# Holding ThiS by the tail

The most distinctive residue of this site is its last, a glycine with no side chain to grip. It ends the bacterial sulfur carrier protein ThiS, the target for this ranked series of antibody Fv variants.

Target sequence: MVLHINGEARELPLEAASVRELLEHLDLGSKLILVELNREAVDRSSFDEVVVRDGDAIELVQFVGGG

Starting Fv: VH: QVQLQQSGPRLVRPSQTLSLTCAISGDSITSSAYGLSWIRQSPSRGLEWLGRTLYFQKFFNDYAVSVKSRITVNPDTSRNQFTLQLNSVTPEDTALYYCARIPLFLEDDEDDYEDYWGQGTLVTVSS VL: QSALTQPASVSGSPGQSITISCTGTSSDVGRYSTVNWYQQHPDKAPKVLLYEVSKRASGVSSRFSGSKSGNTASLTISGLQAEDQADYHCSSYAIHDETVFGGGTKLTVL

Here is the predicted structure of the unmutated complex.
Amino acid sequence: MVLHINGEARELPLEAASVRELLEHLDLGSKLILVELNREAVDRSSFDEVVVRDGDAIELVQFVGGG
Amino acid sequence: QVQLQQSGPRLVRPSQTLSLTCAISGDSITSSAYGLSWIRQSPSRGLEWLGRTLYFQKFFNDYAVSVKSRITVNPDTSRNQFTLQLNSVTPEDTALYYCARIPLFLEDDEDDYEDYWGQGTLVTVSS
Amino acid sequence: QSALTQPASVSGSPGQSITISCTGTSSDVGRYSTVNWYQQHPDKAPKVLLYEVSKRASGVSSRFSGSKSGNTASLTISGLQAEDQADYHCSSYAIHDETVFGGGTKLTVL
């Protein structure tokens, strides 16, 4: 599938993935990430259930500190 | 410049709800870069994070496991403030309560990492 | 009791370097790179010194440095000065989307 991640087109060897699976594939599984899928924020409690598909636009924002 | 001003009662009876308010001036509560947190301090437990609200297109709340069943943090965009509600208090909830705005993420520039804290409110829970 | 373990106190002389440890678990310090350090003078709110393990907050002296190995983060203060006498707290993001603090360390400058 092709995703637009932070404004850049990216080809992935997956037909579909959960947000959590995508983050693991991107080597971001140990990072704290805010996710916007198609201009809509994704609750972190929903990362296992929300699915990304071909053509989706995704913004990823990494936390830098605990507060 | 950003400032946080706390208000609320200083004495609460056991079993009641503790309510505190944190008003922010100098910046919007809808800034998506910041955790808007409640943190308390006592001699026996040191600093203890209770919860936060953060704005990322909408408000998301996170709560400490130890208080999750009793806590609510409520943002109010019209007044540019956020509140703490802690239900069913006991004397163990006696502490100095702070609100704080602490950056959760930054674009890569360490010069922009600034935290702001309220003045603190000493809350006593006693009969 | 705090989720993160810090020594209760540390002391040093002016000009010396000291290190304060912050030990957590694989569910917090060992999992995430979101370790903060705070300085707190008497009767004042805490103020951030370091974030993301080793990055200095705005206006913080280069005498303050941080590191992490495994489940332990460390704050090092070089060239101790009298005004460094304060309480120091570590924090980390943890699983279940919570933040956890250390118990705090009282630094005395002799």
């Amino acid at each position: 599938m092709v995703l637009h991640i932070n404004g850049e087109a990216r080809e992935l060897p997956l037909e579909a993935a959960s947000v959590r699976e995508l983050l693991e594939h991107l080597d971001l599984g140990s990072k704290l990430i805010l996710v916007e899928l198609n201009r809509e924020a994704v609750d972190r409690s929903s990362f296992d259930e929300v699915v990304v598909r071909d053509g989706d636009a995704i913004e990823l924002v990494q936390f830098v500190g605990g507060g | 410049q950003v400032q946080l001003q706390q208000s609320g009662p200083r004495l609460v009876r056991p079993s009641q709800t503790l309510s505190l308010t944190c008003a922010i001036s100098g910046d919007s509560i809808t800034s998506s870069a910041y955790g808007l947190s409640w943190i308390r301090q006592s001699p026996s437990r040191g600093l203890e994070w209770l919860g936060r609200t953060l704005y990322f297109q909408k408000f998301f709340n996170d709560y400490a496991v130890s208080v999750k069943s009793r806590i609510t943090v409520n943002p109010d965009t019209s007044r540019n403030q956020f509140t703490l509600q802690l239900n069913s208090v006991t004397p163990e909830d006696t502490a100095l309560y702070y609100c704080a705005r602490i950056p959760l993420f930054l674009e890569d520039d360490e010069d922009d990492y600034e935290d702001y804290w309220g003045q603190g409110t000493l809350v006593t829970v006693s009969s | 009791q705090s989720a993160l373990t810090q020594p209760a106190s540390v002391s040093g002389s002016p000009g010396q370097s000291i290190t304060i440890s912050c030990t957590g678990t694989s569910s917090d310090v060992g999992r995430y790179s979101t370790v903060n350090w705070y300085q707190q003078h008497p009767d004042k709110a805490p103020k951030v010194l370091l974030y993301e393990v080793s990055k200095r907050a705005s206006g913080v002296s280069s005498r303050f440095s941080g590191s992490k190995s495994g489940n332990t983060a460390s704050l090092t203060i070089s060239g101790l000065q009298a005004e460094d006498q304060a309480d120091y707290h570590c924090s980390s993001y943890a699983i279940h989307d919570e933040t956890v603090f250390g118990g705090g360390t009282k630094l005395t400058v002799l």

All structures and effects on binding here are computed predictions, and none is a measurement.

Antibody residues are marked heavy or light and numbered sequentially along each chain. At the start, heavy S37, W49 and R52 hydrogen-bond to the backbone of the terminal glycine, target G67. Heavy CDR-H3 lies along target V61 to V64, while CDR-H2 covers the strand at target L34 to E36 and the following loop. Each design is compared with the best so far, called the working design.

## 1. Heavy Q57R

Problem: What does arginine do in place of this CDR-H2 glutamine?

Solution: Predicted binding is about the same, so the start remains the working design. Glutamine hydrogen-bonds to target E36 and the backbone of R39 and A41. Arginine forms a salt bridge with target E36 but sits near the positive R39, so the effects may cancel.

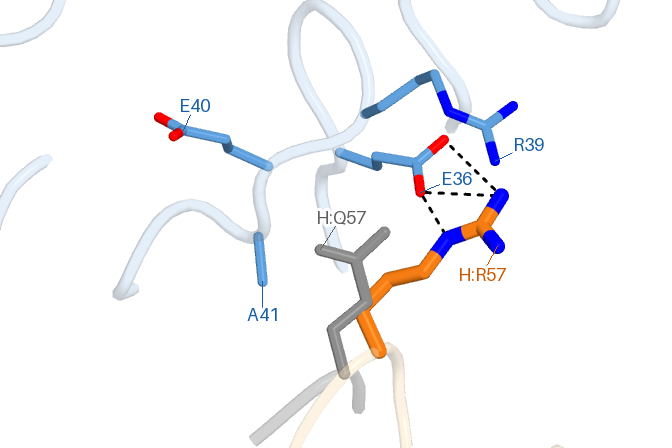
Heavy Q57R beside target E36, R39 and A41, with the old side chain gray, the new one orange and the target blue. Throughout, dashed lines are the polar contacts of just the one model drawn; the description keeps to bonds found in a majority of the models.

## 2. Heavy Y113I

Problem: How does isoleucine compare with this CDR-H3 tyrosine?

Solution: It brings a predicted gain and enters the working design. Tyrosine rests against target V64, whereas isoleucine has no steady partner. Elsewhere, heavy R52 gains a hydrogen bond to target G66 as light N36 loses one, heavy I102 meets target G65, and light S33 bonds to target S30. The benefit may come indirectly, from a resettled tail.

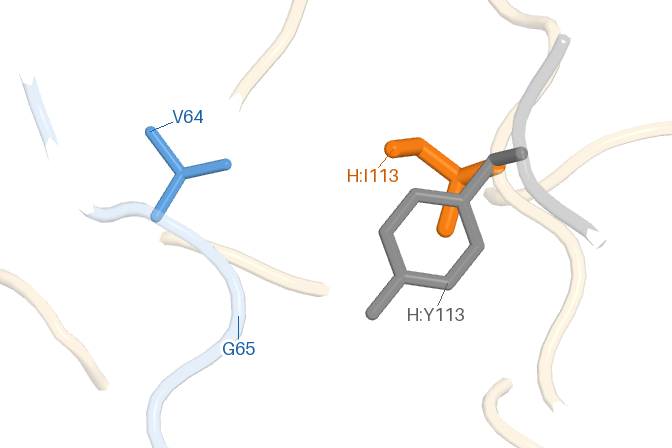
Heavy Y113I with target V64 and G65.

## 3. Heavy L104I / light S33K

Problem: What follows from isoleucine in CDR-H3 together with lysine in CDR-L1?

Solution: A predicted loss follows, and both are dropped. Heavy L104 touches target F63 and shares a backbone hydrogen bond with V64, while light S33 bonds to target S30. The edited complex cannot be placed reliably, so neither edit can be singled out.

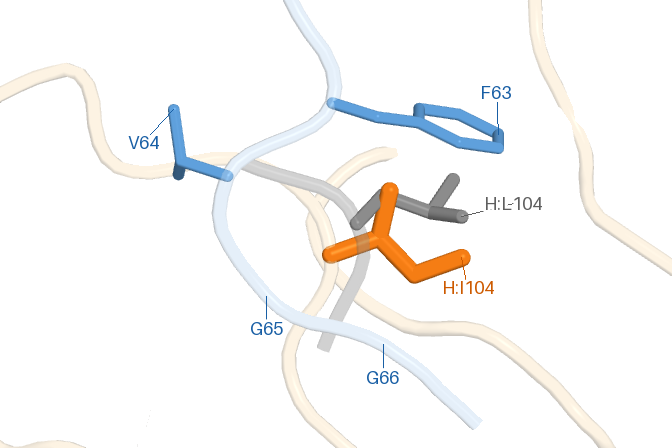
Heavy L104I with target F63 to G66.

## 4. Heavy L104Y

Problem: How does an aromatic ring fare at the same CDR-H3 position?

Solution: Tyrosine gives a predicted loss. It touches target F63 and G66, but leucine's backbone bond to V64 disappears, as does the bond from heavy R52 to target G66. The larger ring may push the tail out of alignment.

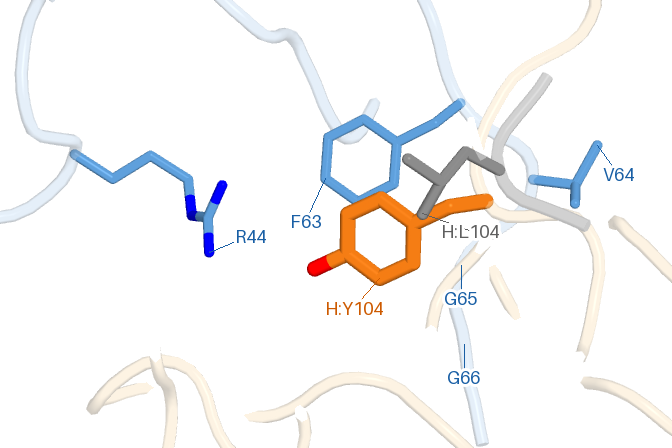
Heavy L104Y with target R44 and F63 to G66.

## 5. Heavy F105Y / light N36Y

Problem: What happens with a new tyrosine in both CDR-H3 and CDR-L1?

Solution: The pair is set aside after a predicted loss. Heavy F105 leans on target V61, while its replacement only grazes Q62 to V64. Light Y36 presses against target V64 and G66, giving up asparagine's hydrogen bond to the G65 backbone. Either change could be responsible.

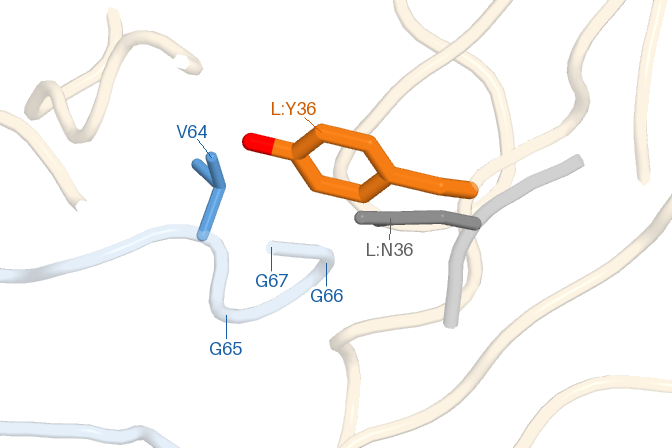
Light N36Y with target V64 to G67.

## 6. Heavy F56Y/L104I

Problem: What do conservative swaps in CDR-H2 and CDR-H3 add up to?

Solution: They produce a large predicted loss. Heavy F56 normally covers target L34, V35, E36 and A41, and heavy L104 holds the target's V64 backbone. An added hydroxyl or a branch nearer the backbone might disturb these fits, but the new structure is too uncertain to say.

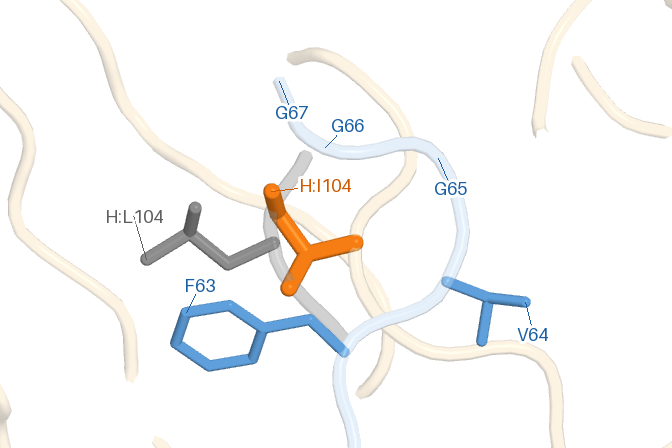
Heavy L104I with target F63 to G67.

## 7. Heavy F56I

Problem: What if this CDR-H2 residue stays hydrophobic but has no ring?

Solution: The predicted loss is large, and no dependable binding arrangement emerges. Phenylalanine's broad face spans target L34 to E36 and A41, a surface that the shorter, branched isoleucine probably cannot cover.

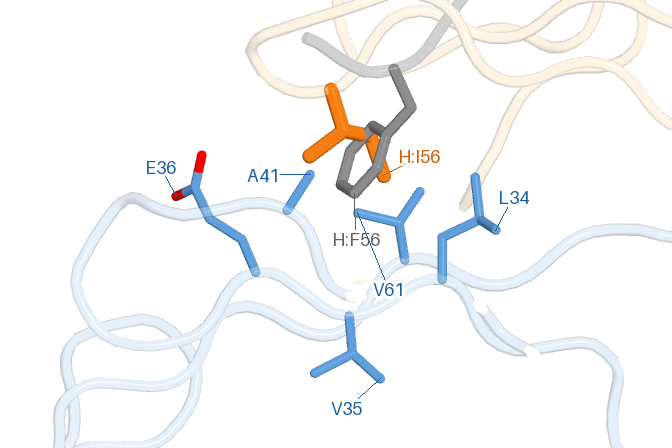
Heavy F56I with target L34 to E36, A41 and V61.

## 8. Light T34S

Problem: What is the effect of removing a methyl group in CDR-L1?

Solution: The prediction holds level, and threonine stays. It only skims target L32 and the tail, while serine settles against L32. Nearby contacts are both made and lost, suggesting that the methyl matters little.

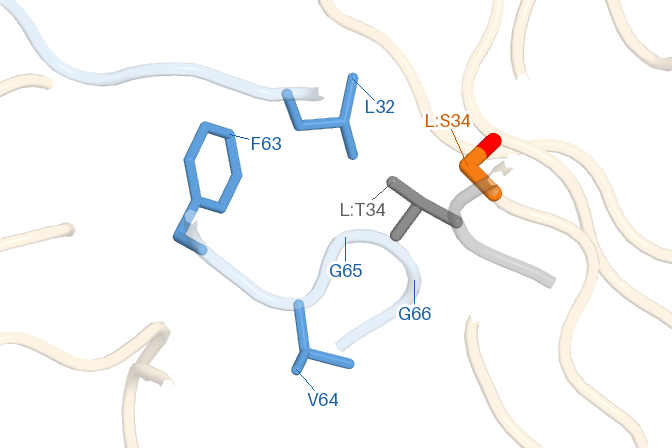
Light T34S with target L32 and F63 to G66.

## 9. Heavy Q57E

Problem: How does a negative charge fare at this CDR-H2 position?

Solution: It leads to a predicted loss. Glutamine's amide can donate hydrogen bonds to target E36 and the nearby backbone. Glutamate cannot, and E36 may repel it. That would fit the tolerance for arginine, also a donor, though there is no trustworthy structure to confirm it.

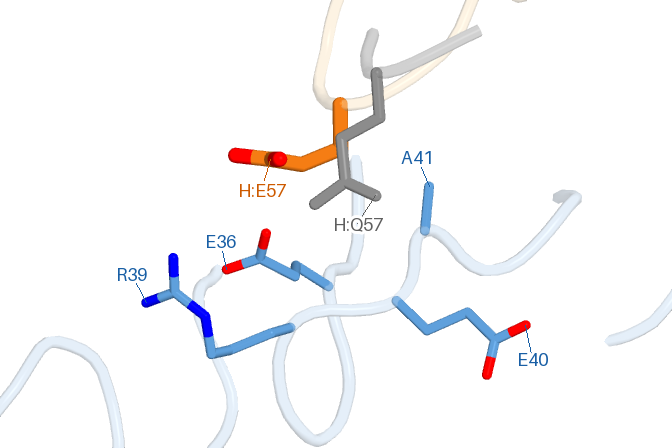
Heavy Q57E with target E36 and R39 to A41.

## 10. Heavy F56Y / light S33D

Problem: What comes of tyrosine in CDR-H2 paired with aspartate in CDR-L1?

Solution: The result is a predicted loss. The original residues cover the target's L34 strand and bond to its S30, respectively. Where their replacements sit is unresolved, so contacts cannot divide the blame.

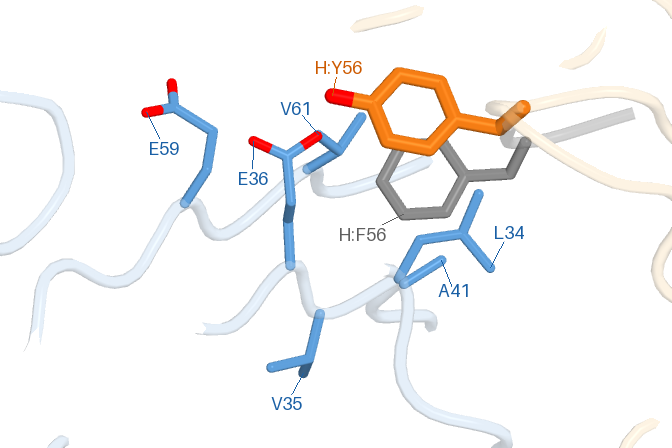
Heavy F56Y with target L34 to E36, A41 and V61.

## 11. Light T99S

Problem: How does serine compare with threonine in CDR-L3?

Solution: Predicted binding is essentially unchanged, and the edit is not kept. Both residues hydrogen-bond to the backbone of target G66, which probably explains the tie.

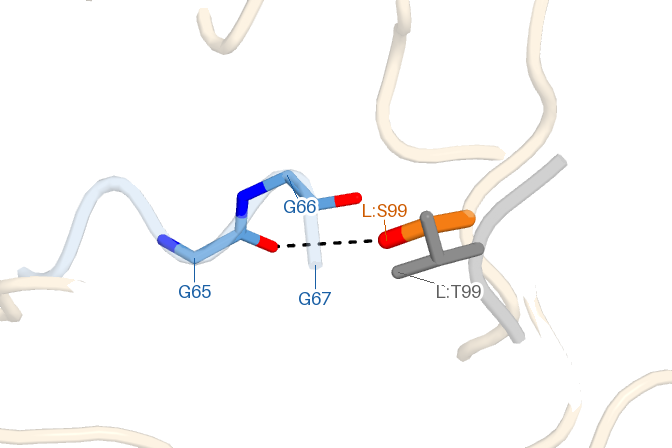
Light T99S with target G65 to G67.

## 12. Heavy P103G

Problem: What happens when a rigid CDR-H3 proline becomes a flexible glycine?

Solution: A large predicted gain makes this the working design. Proline shares a backbone hydrogen bond with target G65, while glycine merely brushes F63 and V64. Heavy L54 takes over contact with target F63 from heavy L104. These contacts do not explain so large a change, though a freer loop may fit the tail more easily.

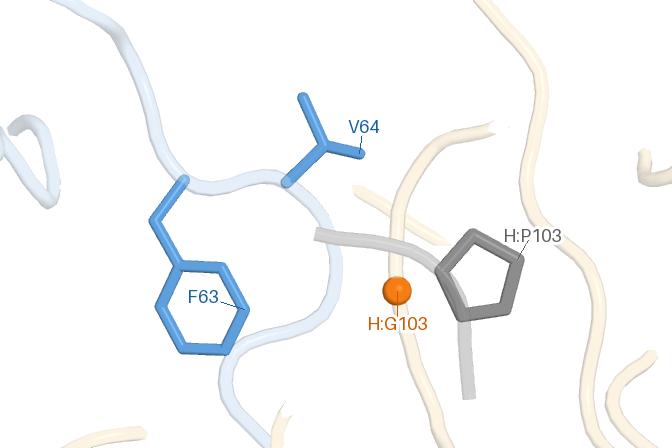
Heavy P103G with target F63 and V64.

## 13. Heavy F56Y / light D97F

Problem: How does the CDR-H2 tyrosine fare alongside phenylalanine in CDR-L3?

Solution: Together they cause a large predicted loss. Heavy Y56 keeps target L34 and reaches V61 but leaves V35, E36 and A41, and heavy Q57 loses its bond to target R39. Light F97 lies against target L32 and R44, where aspartate only grazed R44 and S45. Every design containing heavy F56Y has fared worse, which casts suspicion on it, but none tests it alone.

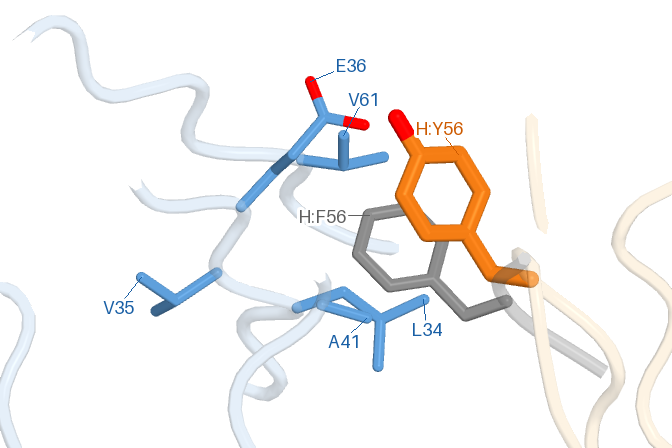
Heavy F56Y with target L34 to E36, A41 and V61.

## 14. Heavy F105L / light D97N

Problem: What do a smaller CDR-H3 side chain and a neutral CDR-L3 amide do together?

Solution: They yield a predicted gain, and both join the working design. Heavy F105 has by now no steady target contact, whereas leucine nestles against target L34 and V61. Light N97 makes fuller contact with target R44 than aspartate did. Better packing may outweigh the lost salt bridge between light E52 and target K31, though neither edit can take sole credit.

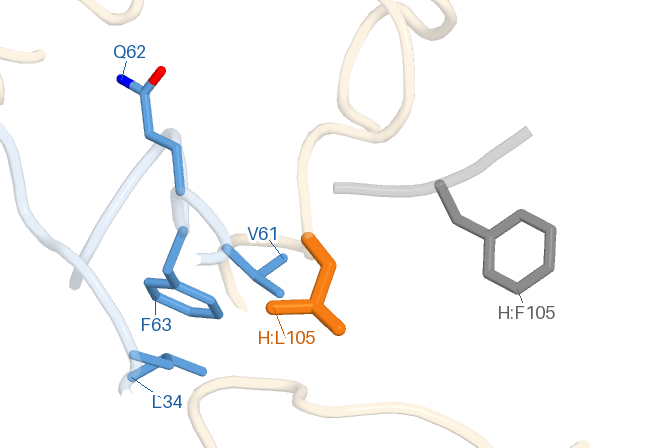
Heavy F105L with target L34 and V61 to F63, the old binder overlaid on the new pose.

## 15. Light T34R

Problem: What does a long, positive side chain do at this CDR-L1 position?

Solution: It is rejected with a large predicted loss. Unlike the lightly engaged threonine, arginine rests on target L32 and hydrogen-bonds to Q62 and the F63 backbone. However, light S33 loses a bond to target S30. Since serine was tolerated earlier, arginine's bulk or charge may cost more than its contacts return.

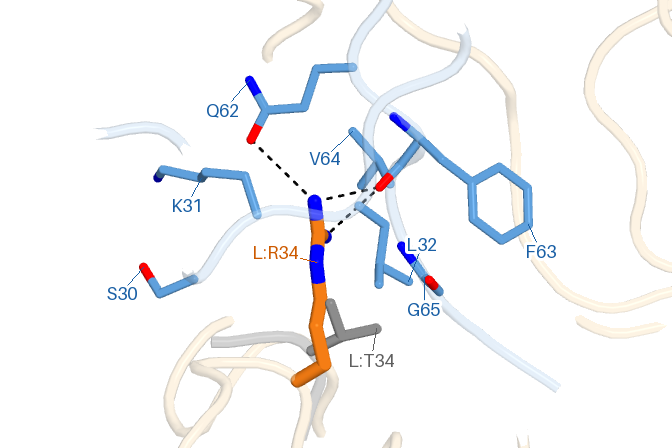
Light T34R with target S30 to L32 and Q62 to G65.

## What ThiS wants from a binder

The best overall is design 14, carrying heavy P103G/F105L/Y113I and light D97N. It shows a large predicted gain over the start, with a confidently modelled interface.

Final Fv: VH: QVQLQQSGPRLVRPSQTLSLTCAISGDSITSSAYGLSWIRQSPSRGLEWLGRTLYFQKFFNDYAVSVKSRITVNPDTSRNQFTLQLNSVTPEDTALYYCARIGLLLEDDEDDIEDYWGQGTLVTVSS VL: QSALTQPASVSGSPGQSITISCTGTSSDVGRYSTVNWYQQHPDKAPKVLLYEVSKRASGVSSRFSGSKSGNTASLTISGLQAEDQADYHCSSYAIHNETVFGGGTKLTVL

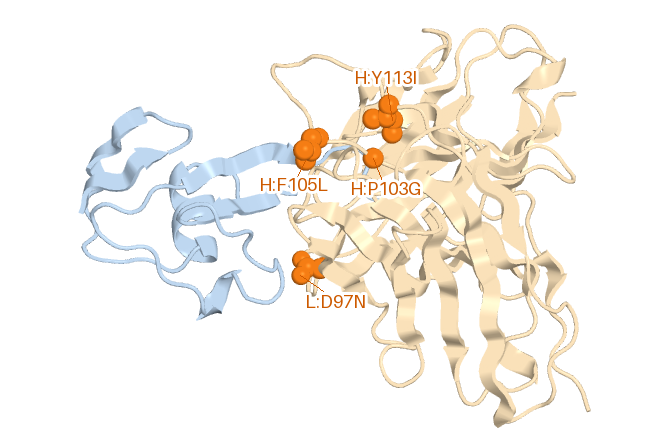
The final complex, with ThiS pale blue, the Fv pale orange and side chains that differ from the start as orange spheres.

The predictions favor holding the glycine tail by its backbone. Heavy S37 and W49 hydrogen-bond to target G67, and light N36 to target G65. Just upstream, heavy L104 and L106 pair backbone to backbone with target V64 and Q62. This loop does best with glycine at heavy 103, leucine at 104 and isoleucine at 113. Leucine at heavy 105 is favored together with asparagine at light 97.

On the folded body of ThiS, the predictions favor phenylalanine at heavy 56 over the target's L34 strand, and a hydrogen-bond donor at heavy 57 facing target E36. Heavy D62 and light Y93 engage target R44, although neither is varied here.

They argue against removing the ring at heavy 56, and less certainly against adding a hydroxyl to it. They also disfavor glutamate at heavy 57, tyrosine at heavy 104 and arginine at light 34, where a small side chain appears to suit the site despite making less contact.